Designing a nanobody against an iron-molybdenum cofactor biosynthesis protein

The target is a dinitrogenase iron-molybdenum cofactor biosynthesis protein from a Clostridiaceae bacterium, or possibly one domain of it. The site spans a short stretch of strand, parts of the neighboring helices and several loops.

Target sequence: MKIAITTSGPSLEDELDKRFGRAETILVYDTDTHFVEVINNAAGAPSGGAGIAAAQRLVDRDVAAVITGQVGPNALRVLEAAGIRLVQGFPGSAKSNLDAFKAGNMGDLQQFVPLHSVK

Starting nanobody: QVQLQESGGGLVQPGGSLRLSCAASGDISRIGEMGWYRQSPGKQRELVATIQSNGRTWHVYSVKGRFTISRENAKNAWYLQMNSLKPEDTGVYYCHAYRYGGPDSWGQGTQVTVSS

Co-folded model of the target and the binder:
Amino acid sequence: MKIAITTSGPSLEDELDKRFGRAETILVYDTDTHFVEVINNAAGAPSGGAGIAAAQRLVDRDVAAVITGQVGPNALRVLEAAGIRLVQGFPGSAKSNLDAFKAGNMGDLQQFVPLHSVK
Amino acid sequence: QVQLQESGGGLVQPGGSLRLSCAASGDISRIGEMGWYRQSPGKQRELVATIQSNGRTWHVYSVKGRFTISRENAKNAWYLQMNSLKPEDTGVYYCHAYRYGGPDSWGQGTQVTVSS
């Protein structure tokens, strides 16, 4: 399955970035092949449409889940319509977030952080 | 909230089959993904299979071709058909549901034991 992670840089050792539409990069990790695709998320995005554009990139890649933090309502609508799971990330590397997701531990970490509170 | 109840676990010989069932109740309107996890003795819990609201399925490589996840929307139920079972498939199997706008939900687990 393909899992997306919004990050501050292009490596699994880079930090999770909570900002879905404004993160510098999105990593798309394939759990079957272990391949990591790096998406430049910051370049060329319109001010009001960055979240929708990011969401559409994940839809186009058949992403099953995204580990992030703050998702605007328009991006949420796109992700939900495509059946993409929204996972609240925690402070730490993309790799530590990915490991927690694969173990089913992410629900215990996200109880008190709103996933979609972005102005 | 979503309530999940697993059933269908048991003791089976290698090469045998089991069908796990998960029944969901409560606020099921925004379930985006249903999954099965397993935890073997002394190991970390691992994701085994998923089915998304768009119908897309995924299975971990070690069970590919042997296990099949499926969904029955009329019954709010999900299944894991487990064929050609091996001793390494032994563990507690948990159904899991992701819901938009709510916390994840977990079943209590059902034991699967594969031994001669």

Every structure here, and every gain, loss or tie, is a computational estimate rather than a measurement. Residues are numbered sequentially along each chain, without an antibody numbering scheme.

The target's strand carries Arg85 and Leu86, with Glu80 on a nearby helix and Met1, Asp32 and Asp62 in loops. The nanobody meets this surface with its three binding loops, CDR1 to CDR3, and with its framework. All changes are to the nanobody, and each mutant is built from the running best, initially the starting design.

Problem: Is changing glutamine 52 to arginine predicted to improve binding, or is it a liability?

Solution: It improves predicted binding and becomes the running best. In CDR2, Gln52 only grazes the target's Ala64 and Gly83. Arg52 forms a salt bridge with the target's Asp62, hydrogen-bonds to its Val63 backbone and rests against its Ala64. A long, positive side chain seems well suited to reaching this acidic loop.

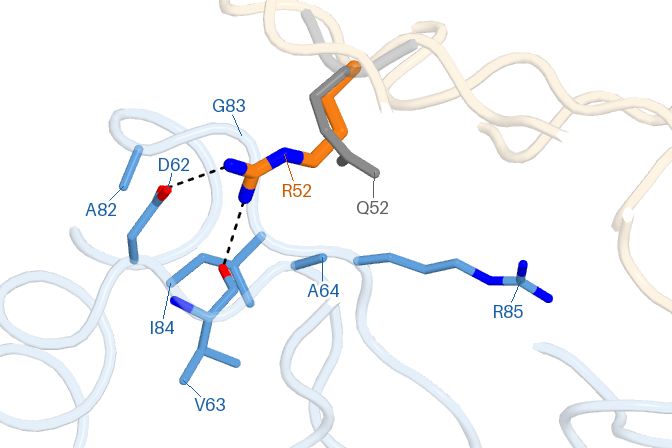
Glutamine 52 to arginine near the target's Asp62, Val63 and Ala64, with the old side chain gray, the new one orange and target residues blue. Throughout, dashed lines are the polar contacts of just the one model drawn; the discussion ignores those that don't recur across predictions.

Problem: How does the glutamate 33 to methionine mutant stack up against the running best on predicted binding?

Solution: Far behind it. Glu33, in CDR1, forms a salt bridge with the target's Arg85. Methionine has no charge to offer, and the mutant finds no reliable pose, suggesting that this design depends on the pairing.

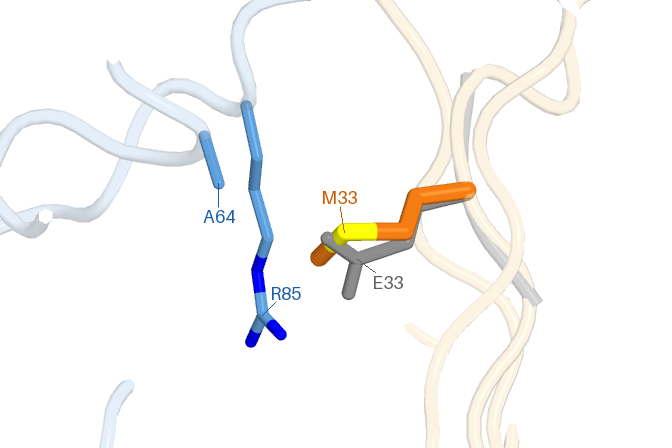
Glutamate 33 to methionine, overlaid on the earlier pose beside the target's Ala64 and Arg85.

Problem: How does predicted affinity compare when glutamate 33 to methionine comes with tyrosine 98 to phenylalanine?

Solution: It falls far short of the running best. Tyr98, in CDR3, lies against the target's Arg85 and Leu86 and hydrogen-bonds to the Leu86 backbone. Phenylalanine keeps the ring without the hydroxyl, but the placement remains uncertain. Since Met33 alone does likewise, we learn little about Phe98.

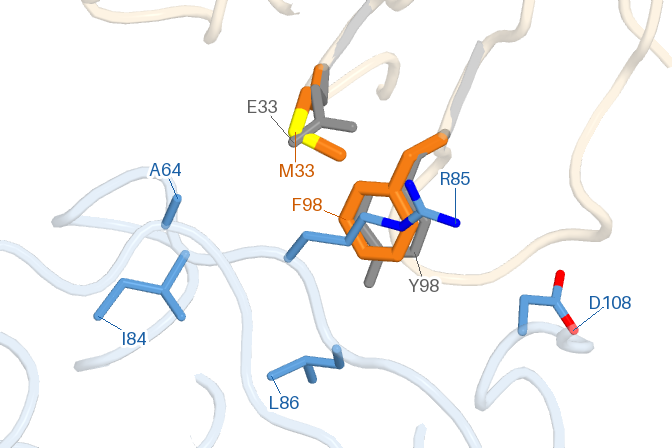
Glutamate 33 to methionine and tyrosine 98 to phenylalanine, overlaid on the earlier pose near the target's Ala64, Arg85 and Leu86.

Problem: What is the expected binding outcome of glycine 32 to proline with aspartate 104 to tyrosine?

Solution: Likely much impaired, with no dependable pose. Gly32 brushes the target's Gly83, while Asp104 in CDR3 makes another salt bridge to its Arg85. Proline restricts the backbone and tyrosine replaces a charge with bulk. Either could be responsible.

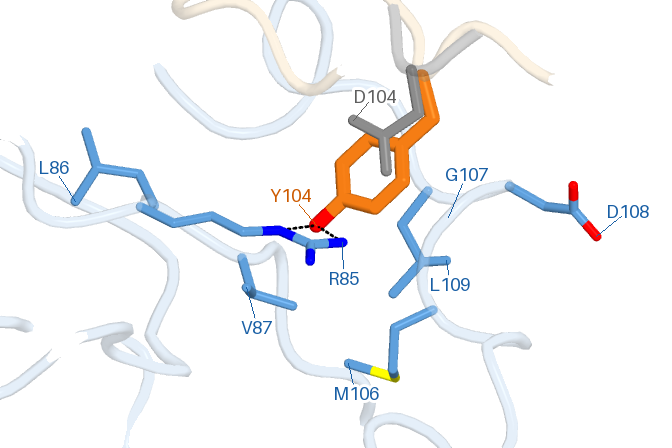
Aspartate 104 to tyrosine near the target's Arg85 and Asp108.

Problem: In the model, does tyrosine 98 to serine with tyrosine 100 to leucine tighten or loosen the complex?

Solution: It loosens the modelled complex greatly, leaving no convincing arrangement. Tyr100, also in CDR3, lies against the target's Glu80 and Ile84 and hydrogen-bonds to the Ile84 backbone. Removing both rings probably strips away much of the loop's grip around the strand.

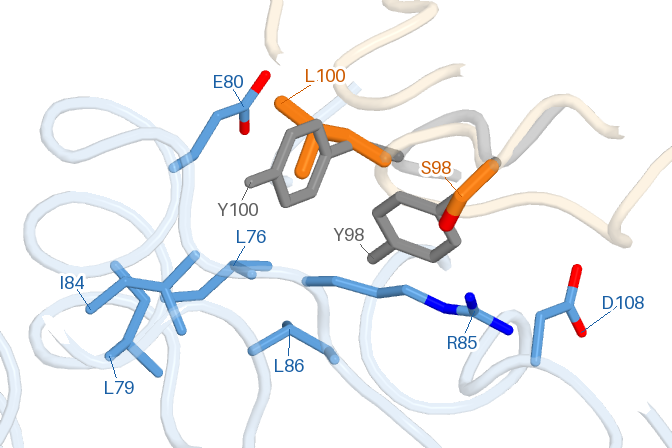
Tyrosine 98 to serine and tyrosine 100 to leucine, overlaid on the earlier pose around the target's Glu80, Ile84, Arg85 and Leu86.

Problem: Does glycine 32 to arginine with glycine 102 to tyrosine help or hurt predicted binding?

Solution: It hurts badly, and no clear pose emerges. Gly32 has little contact to lose, and Gly102 in CDR3 has no lasting one, so lost contacts do not explain this. The loops may need glycine's small size or flexibility.

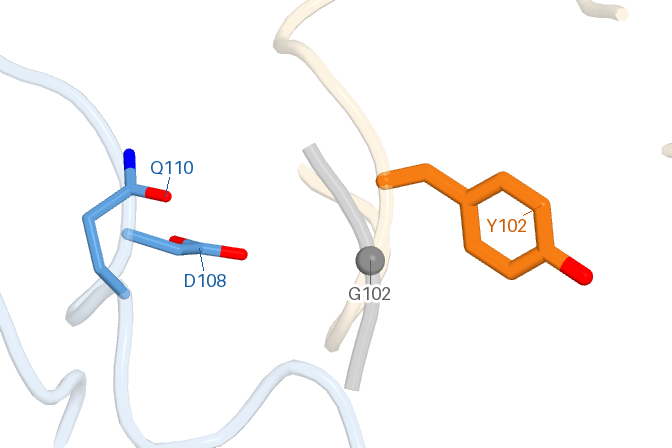
Glycine 102 to tyrosine near the target's Asp108 and Gln110.

Problem: Where does histidine 96 to aspartate with tyrosine 98 to asparagine stand on predicted binding?

Solution: Well behind the running best, without a trustworthy pose. His96, in CDR3, only skims the target's Arg85. An aspartate might in principle pair with that arginine, but the mutant also loses the ring at 98, and the effects cannot be separated.

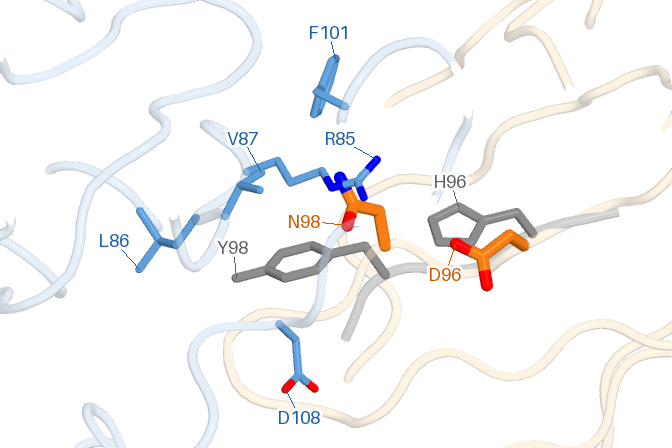
Histidine 96 to aspartate and tyrosine 98 to asparagine, overlaid on the earlier pose near the target's Arg85 and Leu86.

Problem: How does arginine 52 to serine with tyrosine 98 to glycine compare with the running best in predicted affinity?

Solution: It falls far short, with no settled placement. Serine cannot reproduce the salt bridge to the target's Asp62, and glycine leaves no side chain to cover its Arg85 and Leu86. Both losses plausibly contribute.

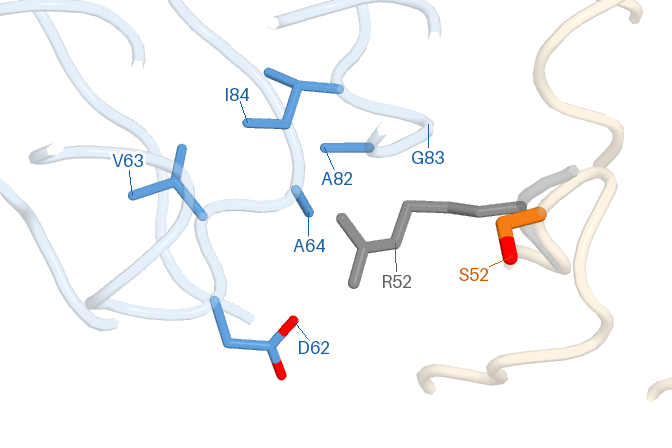
Arginine 52 to serine, overlaid on the earlier pose beside the target's Asp62, Val63 and Ala64.

Problem: What binding outcome is expected from tyrosine 98 to phenylalanine with aspartate 104 to serine?

Solution: Likely improved, and both changes join the running best. Phe98 still covers the target's Arg85 and Leu86, though without the backbone hydrogen bond. Ser104 trades the salt bridge to Arg85 for a hydrogen bond to the target's Asp108. In the framework, Tyr37 gains a hydrogen bond to Arg85 and Gln44 settles against the target's Ala103. A small, neutral side chain may sit better near Asp108 than another acid, but this mutant cannot assign the credit.

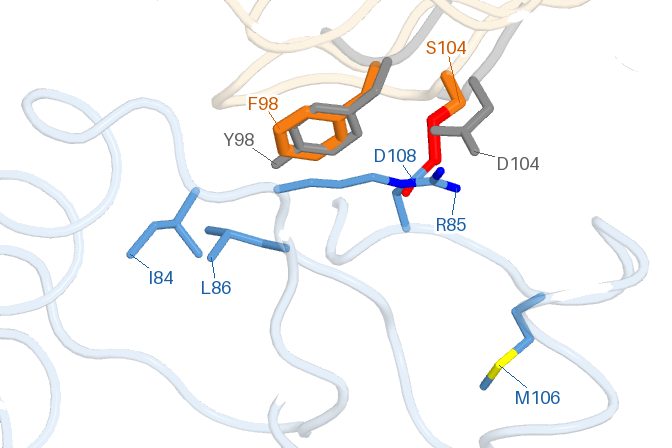
Tyrosine 98 to phenylalanine and aspartate 104 to serine near the target's Arg85, Leu86 and Asp108.

Problem: Is the modelled complex tighter or looser with tryptophan 58 to phenylalanine and tyrosine 100 to arginine?

Solution: Much looser in the model, with no reliable pose. Trp58, in CDR2, rests on the target's Met1 and hydrogen-bonds to its Asp32, a bond phenylalanine's ring cannot make. Arginine at 100 might pair with the target's Glu80, but it gives up the ring lying against Glu80 and Leu86.

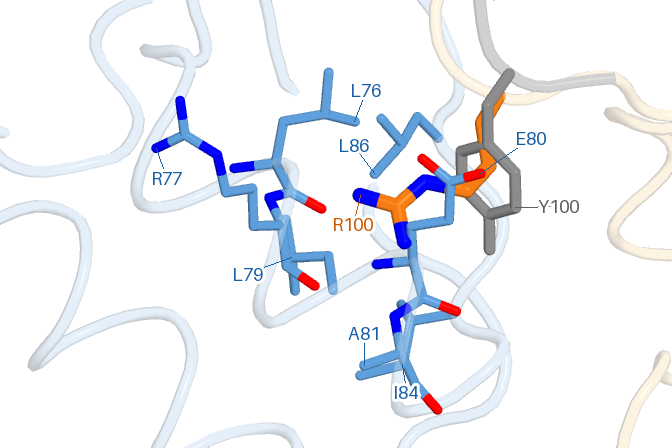
Tyrosine 100 to arginine, overlaid on the earlier pose near the target's Glu80, Ile84 and Leu86.

Problem: Is arginine 56 to valine an asset or a liability for predicted binding?

Solution: It is a serious predicted liability. Arg56, in CDR2, lies against the target's Asp62 and forms a salt bridge with it. Val56 keeps no stable contact with the target, so this position appears to need reach, positive charge or both.

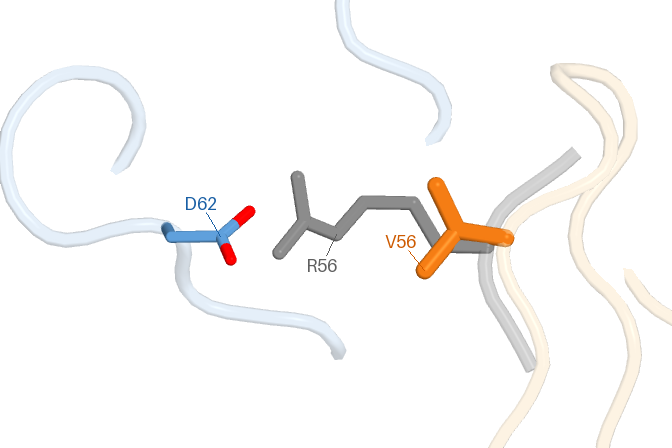
Arginine 56 to valine beside the target's Asp62.

Problem: How does histidine 96 to asparagine with glycine 101 to phenylalanine stack up on predicted binding?

Solution: Far behind the running best, with its placement unresolved. His96 only lightly meets the target's Arg85, and Gly101 its Gln110. Such faint contacts do not explain the drop, though a disturbed CDR3 shape might.

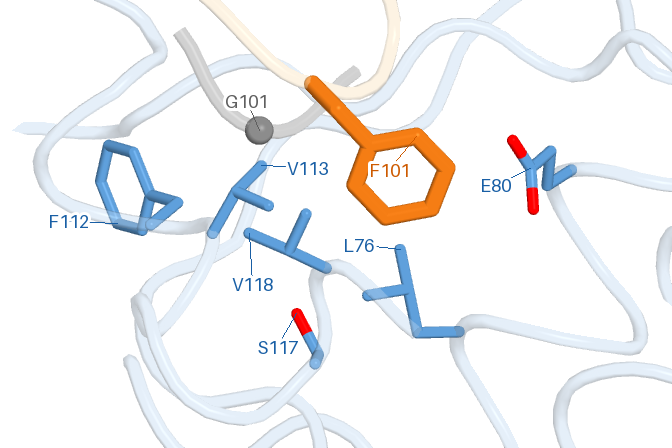
Glycine 101 to phenylalanine near the target's Leu76, Glu80 and Phe112.

Problem: How does predicted affinity compare after serine 53 to glycine and tyrosine 100 to arginine?

Solution: It falls well short of the running best, again without a clear pose. Ser53, in CDR2, just brushes the target's Gly83. Tyr100 has more to lose, including its bond to the target's Ile84 backbone, so it is the likelier cause, though neither change is tested alone.

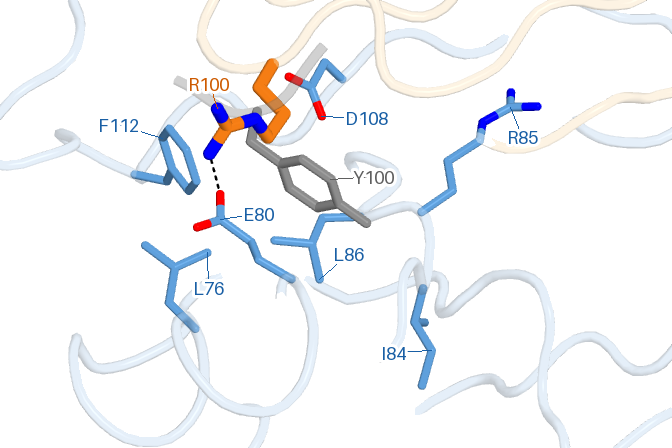
Tyrosine 100 to arginine near the target's Glu80, Ile84 and Leu86.

Problem: What is the expected binding outcome of glutamate 33 to methionine with arginine 56 to lysine?

Solution: Likely improved, and this becomes the running best. Met33 nestles against the target's Ala64 and Arg85, while Lys56 preserves the salt bridge to its Asp62. The nanobody's Arg52 adds hydrogen bonds to the target's Ala82 and Gly83 backbones, and its Tyr37 loses the bond to Arg85.

Met33 fares poorly in earlier mutants, even alongside Phe98. This one also has Ser104 and Lys56, so either or both may be what lets packing replace the salt bridge at 33.

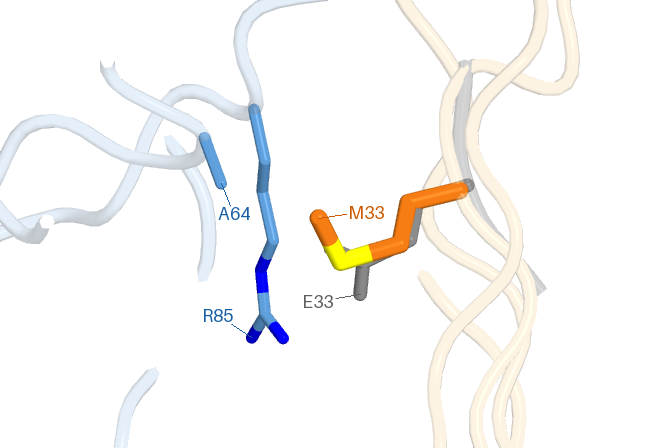
Glutamate 33 to methionine beside the target's Ala64 and Arg85.

Problem: In the model, does returning phenylalanine 98 to tyrosine tighten or loosen the complex?

Solution: Neither; the modelled binding is about the same, and Phe98 stays. Both rings contact the target's Arg85, Leu86 and Asp108, and tyrosine restores the bond to the Leu86 backbone without evident benefit. The ring seems to matter more than the hydroxyl, which hints that Ser104 drives the earlier paired gain.

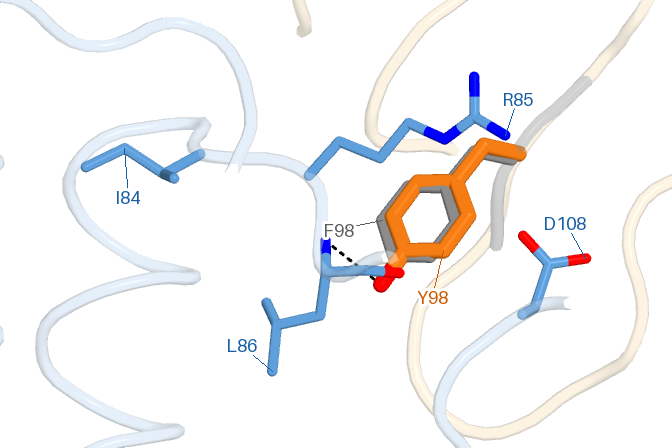
Phenylalanine 98 to tyrosine near the target's Arg85, Leu86 and Asp108.

Problem: Does tryptophan 58 to phenylalanine with phenylalanine 98 to tyrosine help or hurt predicted binding?

Solution: It hurts greatly. Tyr98 again bonds to the target's Leu86 backbone. Phe58 still touches the target's Met1 but loses the bond to its Asp32. The nanobody's Gln44, Arg45 and Tyr100 also lose contacts with the target's Ala103, Asn105 and Leu86, respectively. Since Tyr98 alone is neutral, losing tryptophan's larger, hydrogen-bonding ring is the probable cause.

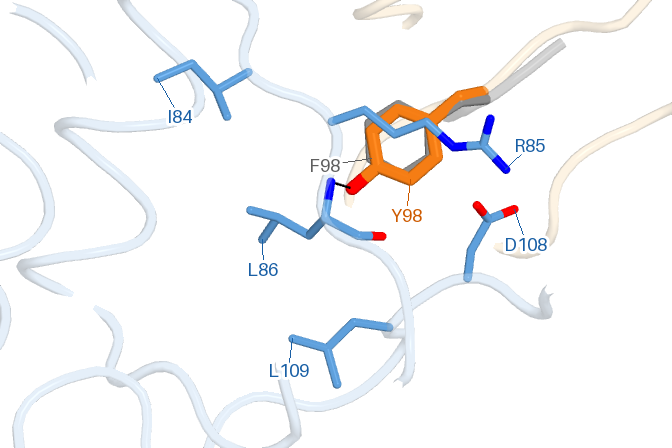
Phenylalanine 98 to tyrosine among the target's Ile84, Arg85, Leu86 and Asp108.

Problem: Where does methionine 33 to leucine stand against the running best on predicted binding?

Solution: Behind it. Leu33 keeps contact with the target's Arg85 but not its Ala64, and the nanobody's Arg52 loses its bond to the target's Gly83 backbone. Methionine's longer, unbranched chain may span this spot better.

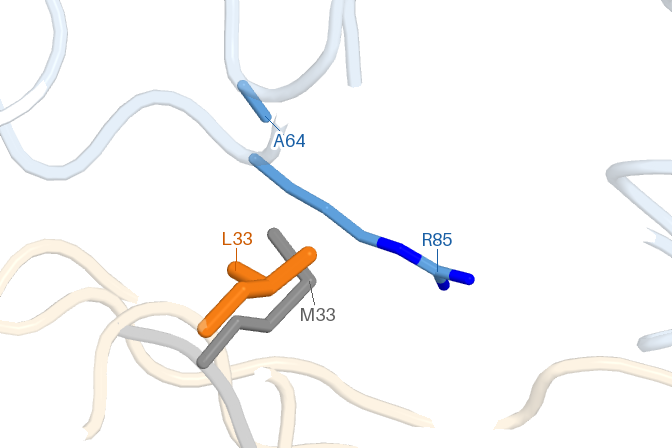
Methionine 33 to leucine beside the target's Ala64 and Arg85.

Problem: On the current running best, how does tryptophan 58 to phenylalanine with tyrosine 100 to arginine compare in predicted affinity?

Solution: It falls far short, once more with no dependable pose. The pair removes Trp58's bond to the target's Asp32 and Tyr100's ring from its Glu80, Ile84 and Leu86. Having Met33 and Lys56 does not rescue it.

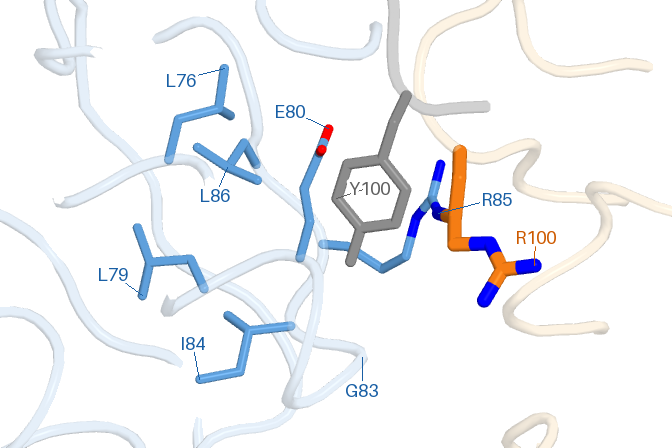
Tyrosine 100 to arginine, overlaid on the earlier pose near the target's Glu80, Ile84 and Leu86.

The best design overall carries glutamate 33 to methionine, glutamine 52 to arginine, arginine 56 to lysine, tyrosine 98 to phenylalanine and aspartate 104 to serine. Its predicted binding is far better than the start's, and its interface is modelled with confidence.

Final nanobody: QVQLQESGGGLVQPGGSLRLSCAASGDISRIGMMGWYRQSPGKQRELVATIRSNGKTWHVYSVKGRFTISRENAKNAWYLQMNSLKPEDTGVYYCHAFRYGGPSSWGQGTQVTVSS

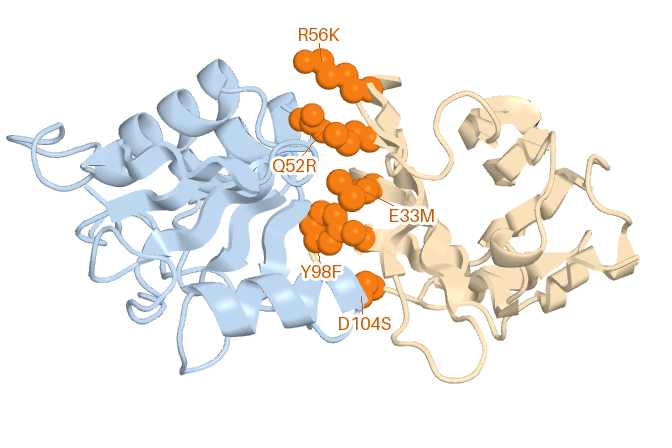
The whole final complex, with the target pale blue, the nanobody pale orange and side chains that differ from the start as orange spheres.

The predictions favor long, positive side chains facing the target's Asp62, with arginine at nanobody position 52 and lysine or arginine at 56. They favor tryptophan at 58, against the target's Met1 and Asp32. Around the target's strand they favor phenylalanine or tyrosine at 98 and tyrosine at 100, although 100 is never changed alone. Serine suits 104, beside the target's Asp108. Methionine suits 33 better than leucine, but comes out ahead of glutamate only in the company of Ser104 and Lys56.

The nanobody's Arg30 salt bridge to the target's Glu80 and its framework contacts around the target's Lys102 to Gly104 also support the final interface, though they go untested. The predictions argue against valine at 56, a smaller ring at 58 and losing the ring at 98 or 100. With less certainty, since these changes come only in pairs, they also discourage replacing His96 or the glycines at 32, 101 and 102.